Scientist: The toxin component of a toxin-antitoxin system from Lautropia, a PIN-family protein, is our target. The chosen site poses a mixed chemical problem: a greasy patch of aromatic rings, leucines and a proline, with charged residues of both signs around it. A binder has to cover the grease without stranding those charges. The starting point is a 68-residue minibinder, and both chains are numbered from their first residue.

Target sequence: MKLLLDTQVMKAWLTGATDRLSAETIALLQDPQNERYYSTASIWELSLKEGMGASNVKLNPHQVVTELKEQGFIELSLRAATLWRAFRLSSRIQRDPFDRLLLAQAQQKGLKLLTVDPQMLQHELPEVLAA

Starting binder sequence: QSIEDLSEEEREEARRFVLRFLDLYKNGEPITPEDWGNFYVGLYYVSLDPSPEALEVKRKVVETLLNR

Modelled complex:
């Protein structure tokens, strides 16, 4: 599988708060046959929260990128085509601007977006997996 | 592109794009593709701007969108 983490799943994985993740999700993320991705959109969201002191978990975005790359995660950069797709998603599917970018990337790149967000899961989209 | 390459008018426009989006979002109003595009571009430049005005806009983004 090609797995993209949403921001909350990424934070849970990095902080060792994996009790918030299903056993199935942990097995997927540990399977070396799966490709694991993170998005610069999630890094952007973390950077905004850290700059304002709003995060309960003190995650330095620079250290997050370093740790993810050391674990073998592949970075997805935001591209013009990604933004174009995100501009046209239905607001009924996702109104959160950062999750919207993640969903657009998953659709564009044929990835499975791992999420715990009930609002995203309720639409039963084929590119969305419950974490 | 550096934030120093923008005029004050352009930096103010970036802030207005972000604030307009936040109003639409909070009120549950329809958000057009143009509003989305203006928001993402506006937020990019606001994110780079160290001014107190941009910092206040970033605070509102976190409160409205990221503070579940």
């Amino acid at each position: 599988m090609k797995l993209l983490l949403d921001t909350q799943v990424m934070k849970a994985w990095l902080t060792g708060a994996t009790d918030r993740l299903s056993a199935e999700t942990i097995a997927l993320l540990q399977d070396p046959q799966n490709e694991r991705y993170y998005s610069t959109a999630s890094i952007w969201e973390l950077s905004l929260k850290e700059g304002m002191g709003a995060s309960n978990v003190k995650l330095n975005p620079h250290q997050v990128v370093t740790e993810l790359k050391e674990q073998g995660f592949i970075e997805l950069s935001l591209r013009a085509a990604t933004l174009w797709r995100a501009f046209r998603l239905s607001s009924r599917i996702q109104r959160d601007p950062f999750d919207r970018l993640l969903l657009a990337q998953a659709q564009q790149k044929g990835l499975k977006l791992l999420t715990v967000d009930p609002q995203m899961l309720q639409h039963e989209l084929p590119e969305v997996l419950a974490a | 592109q550096s934030i120093e390459d923008l005029s004050e008018e352009e930096r103010e426009e970036a802030r207005r794009f972000v604030l307009r989006f936040l109003d639409l979002y909070k009120n549950g109003e329809p958000i057009t593709p143009e509003d989305w595009g203006n928001f993402y571009v506006g937020l990019y430049y606001v994110s780079l701007d160290p001014s107190p005005e941009a910092l206040e806009v970033k605070r509102k983004v976190v409160e409205t969108l990221l503070n579940r």

Everything we discuss, structures and outcomes alike, is computed; nothing here has been measured. How does the starting binder sit on the target?

Colleague: In the model, three binder helices share the work. F21 on helix 1 and F39 and Y40 on helix 2 pack on the target's P97, and Y40 also reaches F87 and L101. W36, on helix 2 as well, covers F87, R95, P97 and R100. On helix 3, V62 and L66 sit against the target's L48 and K49. At the edges, S47 hydrogen-bonds to W44 and R68 forms a salt bridge with E45.

Scientist: Take a double variant first: E to L at position 29, in the loop after helix 1, and L to K at position 66, on helix 3. What is the expected affinity change?

Colleague: None to speak of, so the starting design stays the best design so far. E29's backbone hydrogen bond to the target's R95 disappears, leaving L29 only grazing that residue. L66 had packed on E45, L48, K49 and F98 and bonded to K49 through its backbone; K66 makes no steady contact. The binder's R68 does gain packing on D96, but the contacts don't really explain why so much loss costs so little.

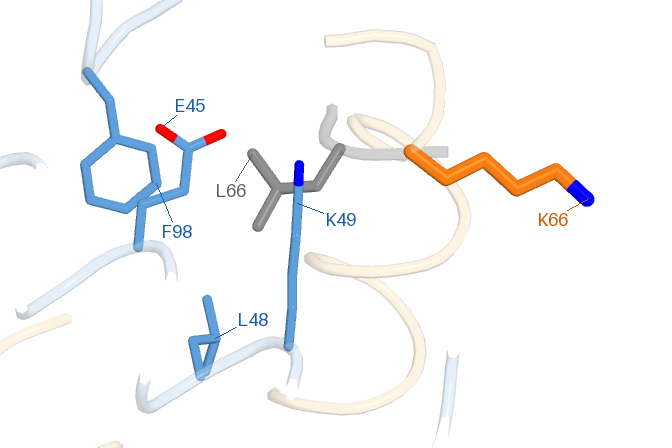
Close-up of L66K, with the old side chain gray, the new one orange, and target residues E45, L48, K49 and F98 blue. Each close-up shows one of several predicted models, with close polar atoms joined by dashes; the text goes by what most predictions agree on, which may be fewer bonds.

Scientist: Now two swaps on helix 2 of the starting design: G to Y at position 37 and F to Y at position 39. Does this variant still hold onto the target as well as before?

Colleague: No, it is predicted to hold on less well, and neither swap is kept. G37 had only grazed the target's F87, while F39 packed on P97. With both tyrosines in place, the model no longer settles on a reliable placement, so no new contacts can be read. Perhaps the added bulk and polarity suit this greasy stretch poorly, but the pair can't tell us which swap is responsible.

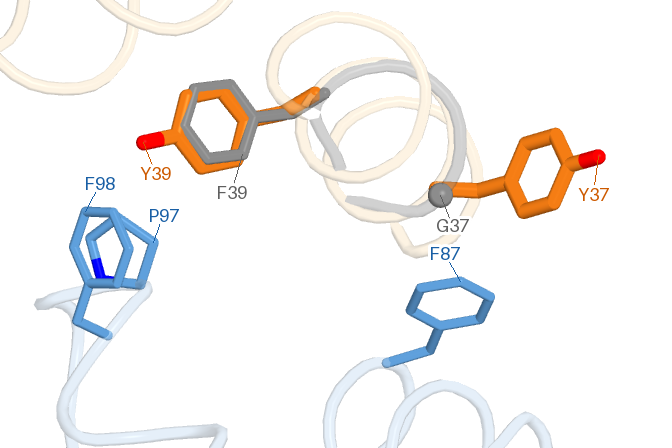
Close-up of F39Y and G37Y, with target residues F87, P97 and F98 drawn.

Scientist: What about E to L at position 29 alone, still on the starting design? Enhancing, neutral or detrimental?

Colleague: Neutral, by prediction, and the best design so far is unchanged. The backbone hydrogen bond to the target's R95 is lost again, and L29 makes only slight contact there. Apparently that bond isn't worth much in this model.

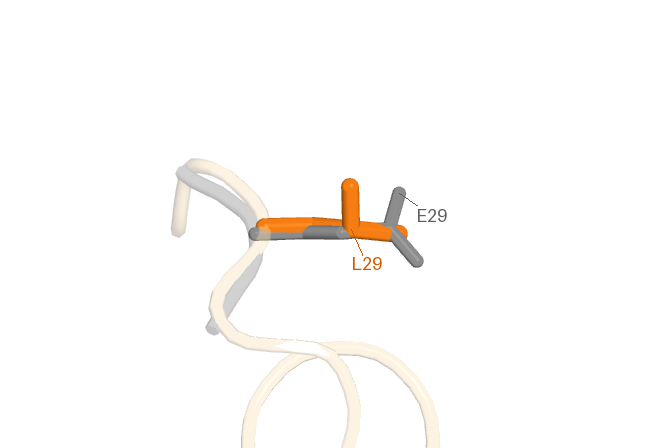
Close-up of E29L; no target residue is close enough to be drawn.

Scientist: Then L to H at position 24, near the end of helix 1. Is predicted binding going down?

Colleague: No, it stays level, and L24 remains. Leucine and histidine alike make only light contact with the target's R95. With so little at stake on either side of the swap, a flat result is unsurprising.

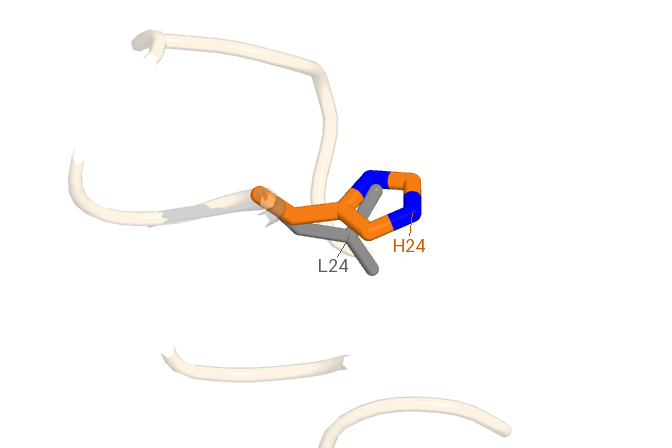
Close-up of L24H; no target residue is close enough to be drawn.

Scientist: Next, W to Y at position 36, in the middle of the helix 2 contacts. Does it cost us anything in binding to the target?

Colleague: No, it is predicted to gain binding, and by a large margin. Y36 becomes part of the best design so far. W36 packed on the target's F87, R95, P97 and R100. Y36 keeps P97 and R100, and its side chain hydrogen-bonds to the backbone of R95. The binder's P33 now packs on F87. A likely reason is that tyrosine pairs an aromatic ring with a polar group that this mixed spot can use.

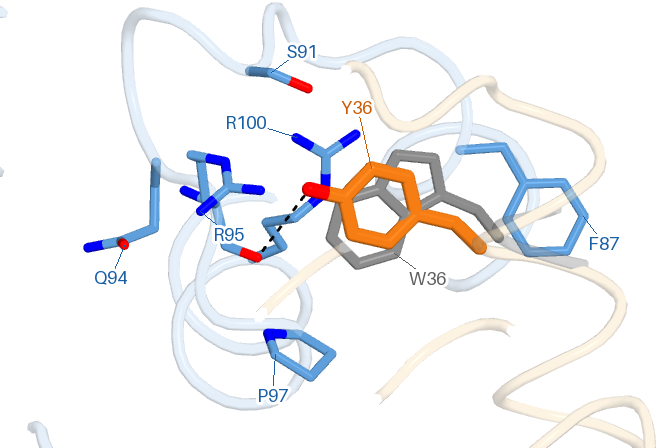
Close-up of W36Y, with target residues F87, S91, Q94, R95, P97 and R100 drawn.

Scientist: Keeping Y36, try Y to A at position 44 on helix 2 together with L to I at position 65 on helix 3. Would that be a stronger or a weaker candidate?

Colleague: Stronger, it seems from the prediction, so A44 and I65 both go forward. Position 44 only grazes the target's W44 before and after. At 65, leucine packed on P97, and isoleucine packs on P97 and F98. The extra greasy contact may help, but the two swaps came together, so neither can claim the gain yet.

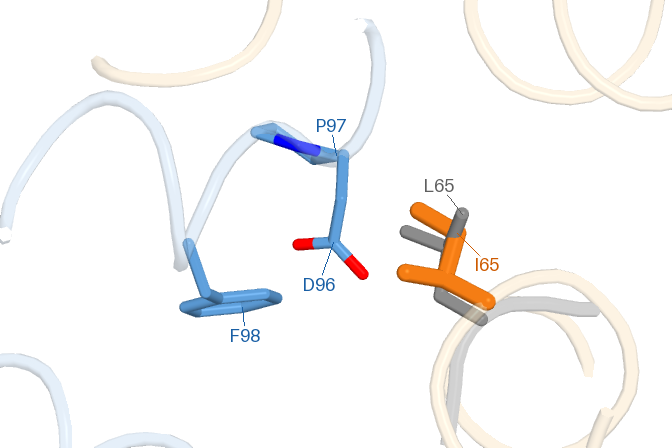
Close-up of L65I, with target residues D96, P97 and F98 drawn.

Scientist: On that design, P to D at position 33, at the start of helix 2. What is the expected affinity change?

Colleague: A decrease, so P33 stays. Both residues pack on the target's F87, which means the contact itself survives. My inference is that a negative charge is a poorer partner for that greasy ring than proline is.

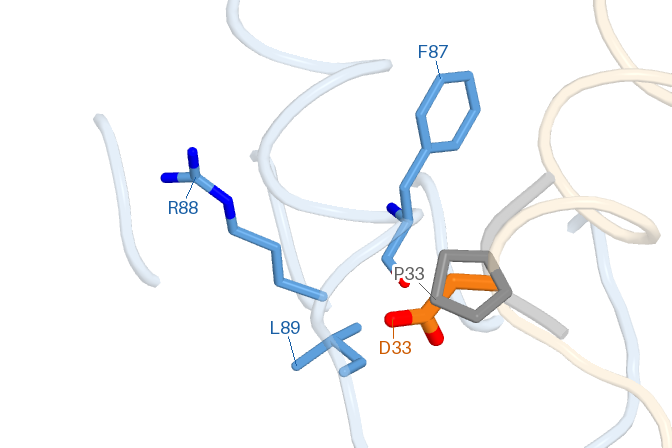
Close-up of P33D, with target residues F87, R88 and L89 drawn.

Scientist: And Y to E at position 40, facing the greasy patch from helix 2? Does the variant hold onto the target as well as before?

Colleague: No, it is predicted to hold on far less well, and Y40 is retained. Y40 packs on the target's L83, F87, P97 and L101, and its side chain hydrogen-bonds to the backbone of P97. With E40, the model finds no dependable placement. Putting a charge where an aromatic ring had met mostly greasy residues is the probable trouble.

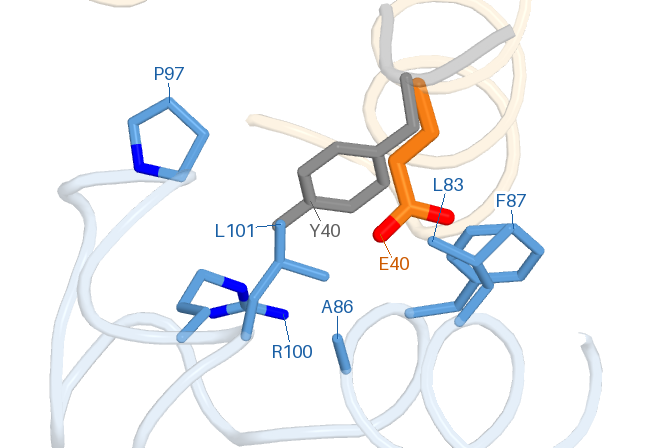
Close-up of Y40E, the variant laid onto the earlier design's pose, with target residues L83, A86, F87, P97, R100 and L101 drawn.

Scientist: Here is another pair: F to L at position 39 on helix 2, and R to F at position 68, at the chain's end. How would you classify the effect?

Colleague: Detrimental, by prediction, and neither swap is adopted. L39 still packs on the target's P97, as F39 did. R68, which in this design forms a salt bridge with D96, gives way to F68, which touches only the binder's own E8 region, if anything, and not the target. Losing that charge pairing may matter, but so may the smaller side chain at 39; the pair doesn't separate them.

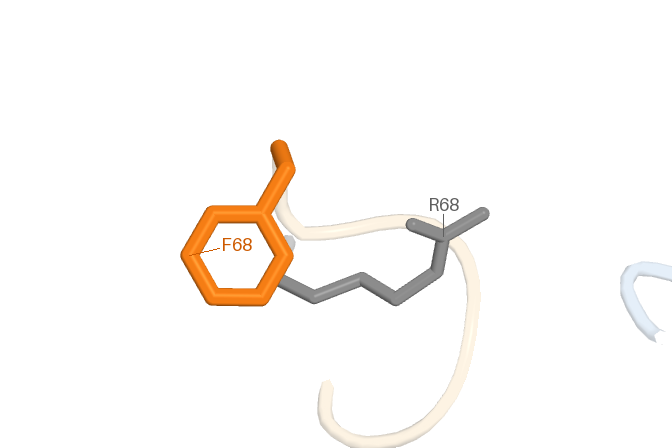
Close-up of R68F, the old binder laid onto the new pose; no target residue is close enough to be drawn.

Scientist: Let's put I back to L at position 65, leaving A44 in place. Is predicted binding going down?

Colleague: No, it stays level, and I65 is kept. L65 packs on the target's P97 but gives up F98, so that extra contact seems to add little. This also hints that Y44A contributed to the earlier gain, though Y44A was never tried alone.

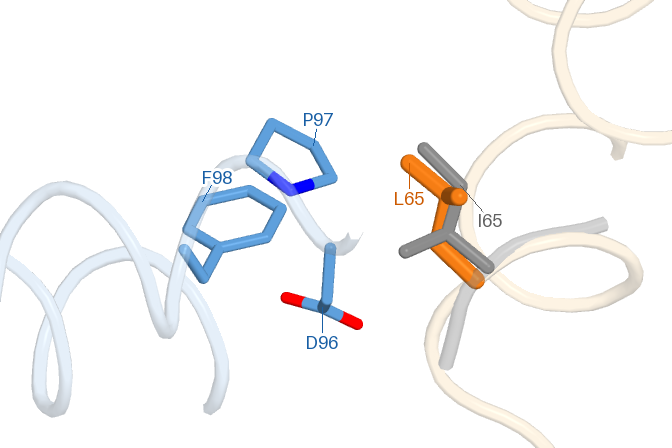
Close-up of I65L, with target residues D96, P97 and F98 drawn.

Scientist: Back to the loop, with E to A at position 29. Does it cost us anything?

Colleague: No predicted cost; binding holds, and E29 stays in the best design so far. The backbone hydrogen bond to the target's R95 is still there with A29. Since that bond comes from the backbone, the glutamate side chain isn't needed to make it.

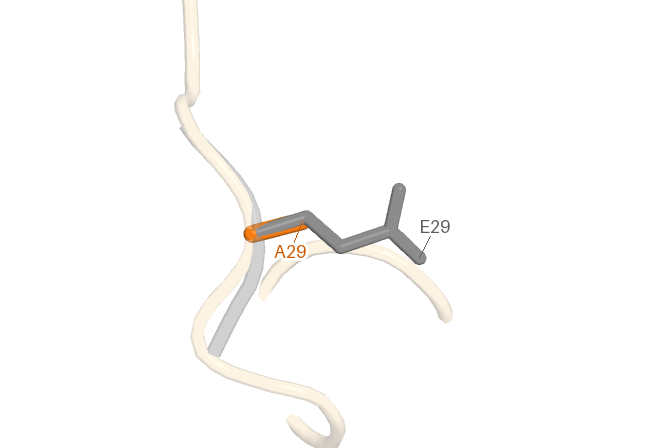
Close-up of E29A; no target residue is close enough to be drawn.

Scientist: On helix 3, L to F at position 66. A stronger or a weaker candidate?

Colleague: Weaker, it seems from the prediction, so L66 stays. F66 still packs on the target's E45, L48, K49 and F98, but the backbone hydrogen bond to K49 is gone. Losing that bond can't be the whole story, because the earlier double variant with K66 lost it too and stayed level. A bulky, stiff ring may simply fit less well here.

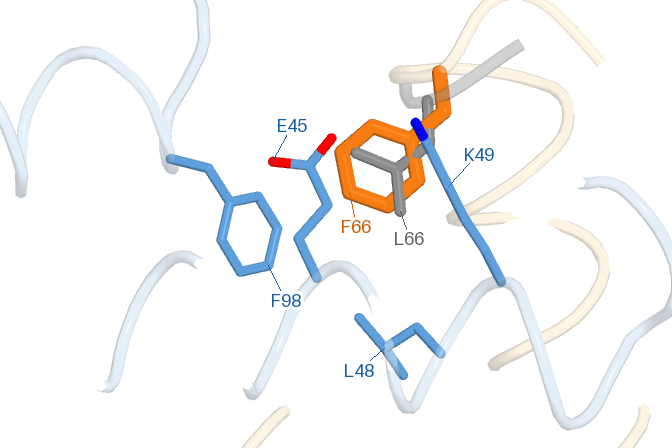
Close-up of L66F, with target residues E45, L48, K49 and F98 drawn.

Scientist: And L to Y at the same position, 66? What affinity change is expected?

Colleague: A large decrease, and L66 is retained. Y66 gains a hydrogen bond to the target's E45 and packs on E45 and K49, but it gives up L48 and F98. Elsewhere, the binder's Y36 loses its packing on P97. The new polar contact apparently doesn't repay the lost greasy ones.

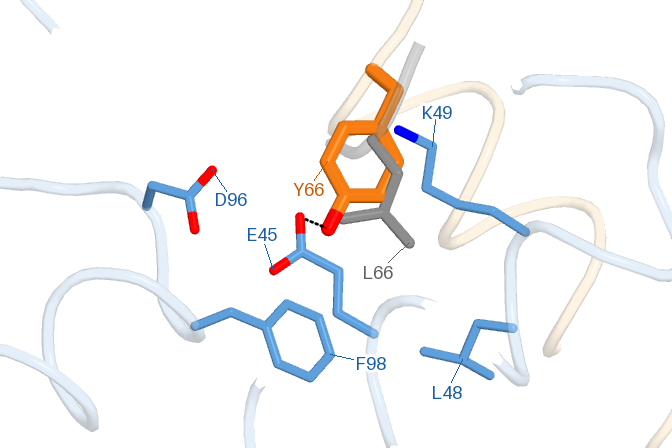
Close-up of L66Y, with target residues E45, L48, K49, D96 and F98 drawn.

Scientist: Two more swaps on helix 3, made together: V to T at position 61 and I to V at position 65. Does the variant hold on as well as before?

Colleague: No, it is predicted to hold on less well, so V61 and I65 remain. V61 lightly touches the target's L48 and F98, and T61 has no steady contact. V65 keeps its packing on P97 and F98. Less greasy surface overall is a plausible reason, but the two swaps aren't separated.

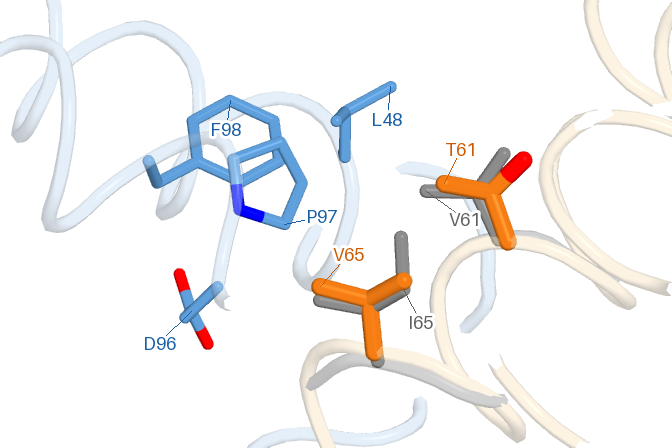
Close-up of I65V and V61T, with target residues L48, D96, P97 and F98 drawn.

Scientist: In the loop, G to E at position 28. Enhancing, neutral or detrimental?

Colleague: Neutral, by prediction, and G28 stays. Both residues only skim the target's R95. The opposite charges might have been expected to attract, but no firm contact forms.

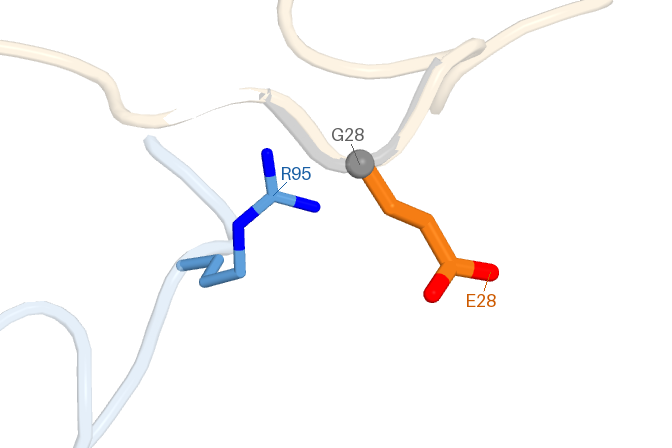
Close-up of G28E, with target residue R95 drawn.

Scientist: Now G to K at position 37 on helix 2, on its own. Is predicted binding going down?

Colleague: No, it goes up instead, and K37 joins the best design so far. G37 barely met the target's F87, whereas K37 packs on it. Lysine's long carbon chain can probably cover part of the ring while its charge stays near water.

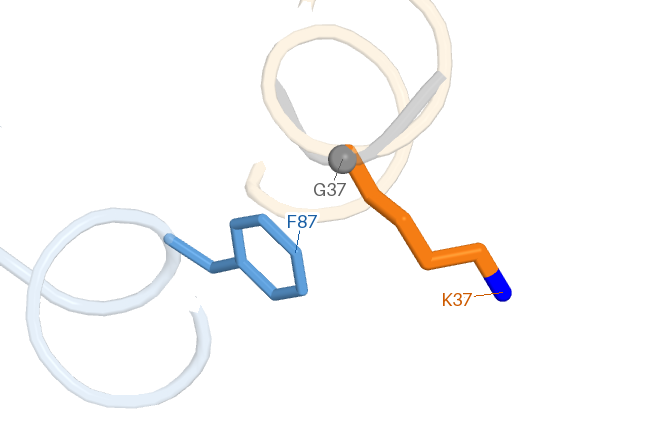
Close-up of G37K, with target residue F87 drawn.

Scientist: Which design stands at the end, then?

Colleague: The one carrying W36Y, Y44A, L65I and G37K, predicted to bind far better than the starting design.

Final binder sequence: QSIEDLSEEEREEARRFVLRFLDLYKNGEPITPEDYKNFYVGLAYVSLDPSPEALEVKRKVVETILNR

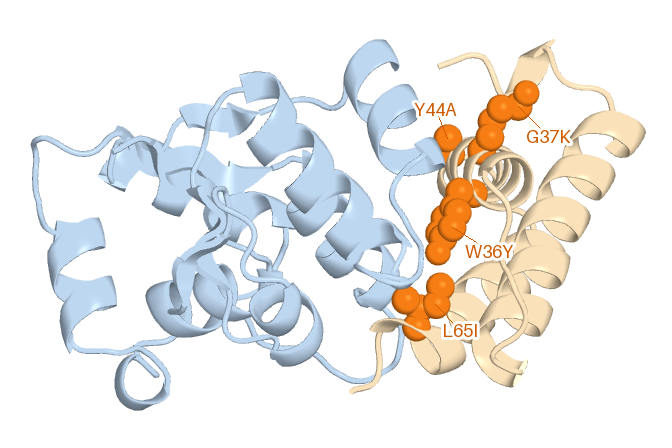
The whole final complex, target pale blue and binder pale orange, with the side chains that differ from the start as orange spheres.

Scientist: What does this target want from a binder?

Colleague: The predictions favor a greasy core with polar groups only where they find a partner. On helix 2, position 40 wants an aromatic side chain that covers the target's F87, P97 and L101 and can bond to P97's backbone; glutamate there is heavily penalized. Position 36 favors tyrosine over tryptophan. Around F87, proline at 33 beats aspartate, and lysine at 37 beats glycine.

On helix 3, keep leucine at 66 and avoid phenylalanine and, above all, tyrosine. Lysine there came out level, but only alongside E29L and in the starting design. Position 65 takes leucine or isoleucine equally well against P97. Valine there was tried only with V61T, and that pair lost ground.

Some lessons stay open. F39 packs on P97, and both pairs that changed it did worse, but neither isolates it. The value of R68 is equally unsettled. The swaps tried at 24, 28 and 29, near R95, changed little, so those positions leave room for other needs.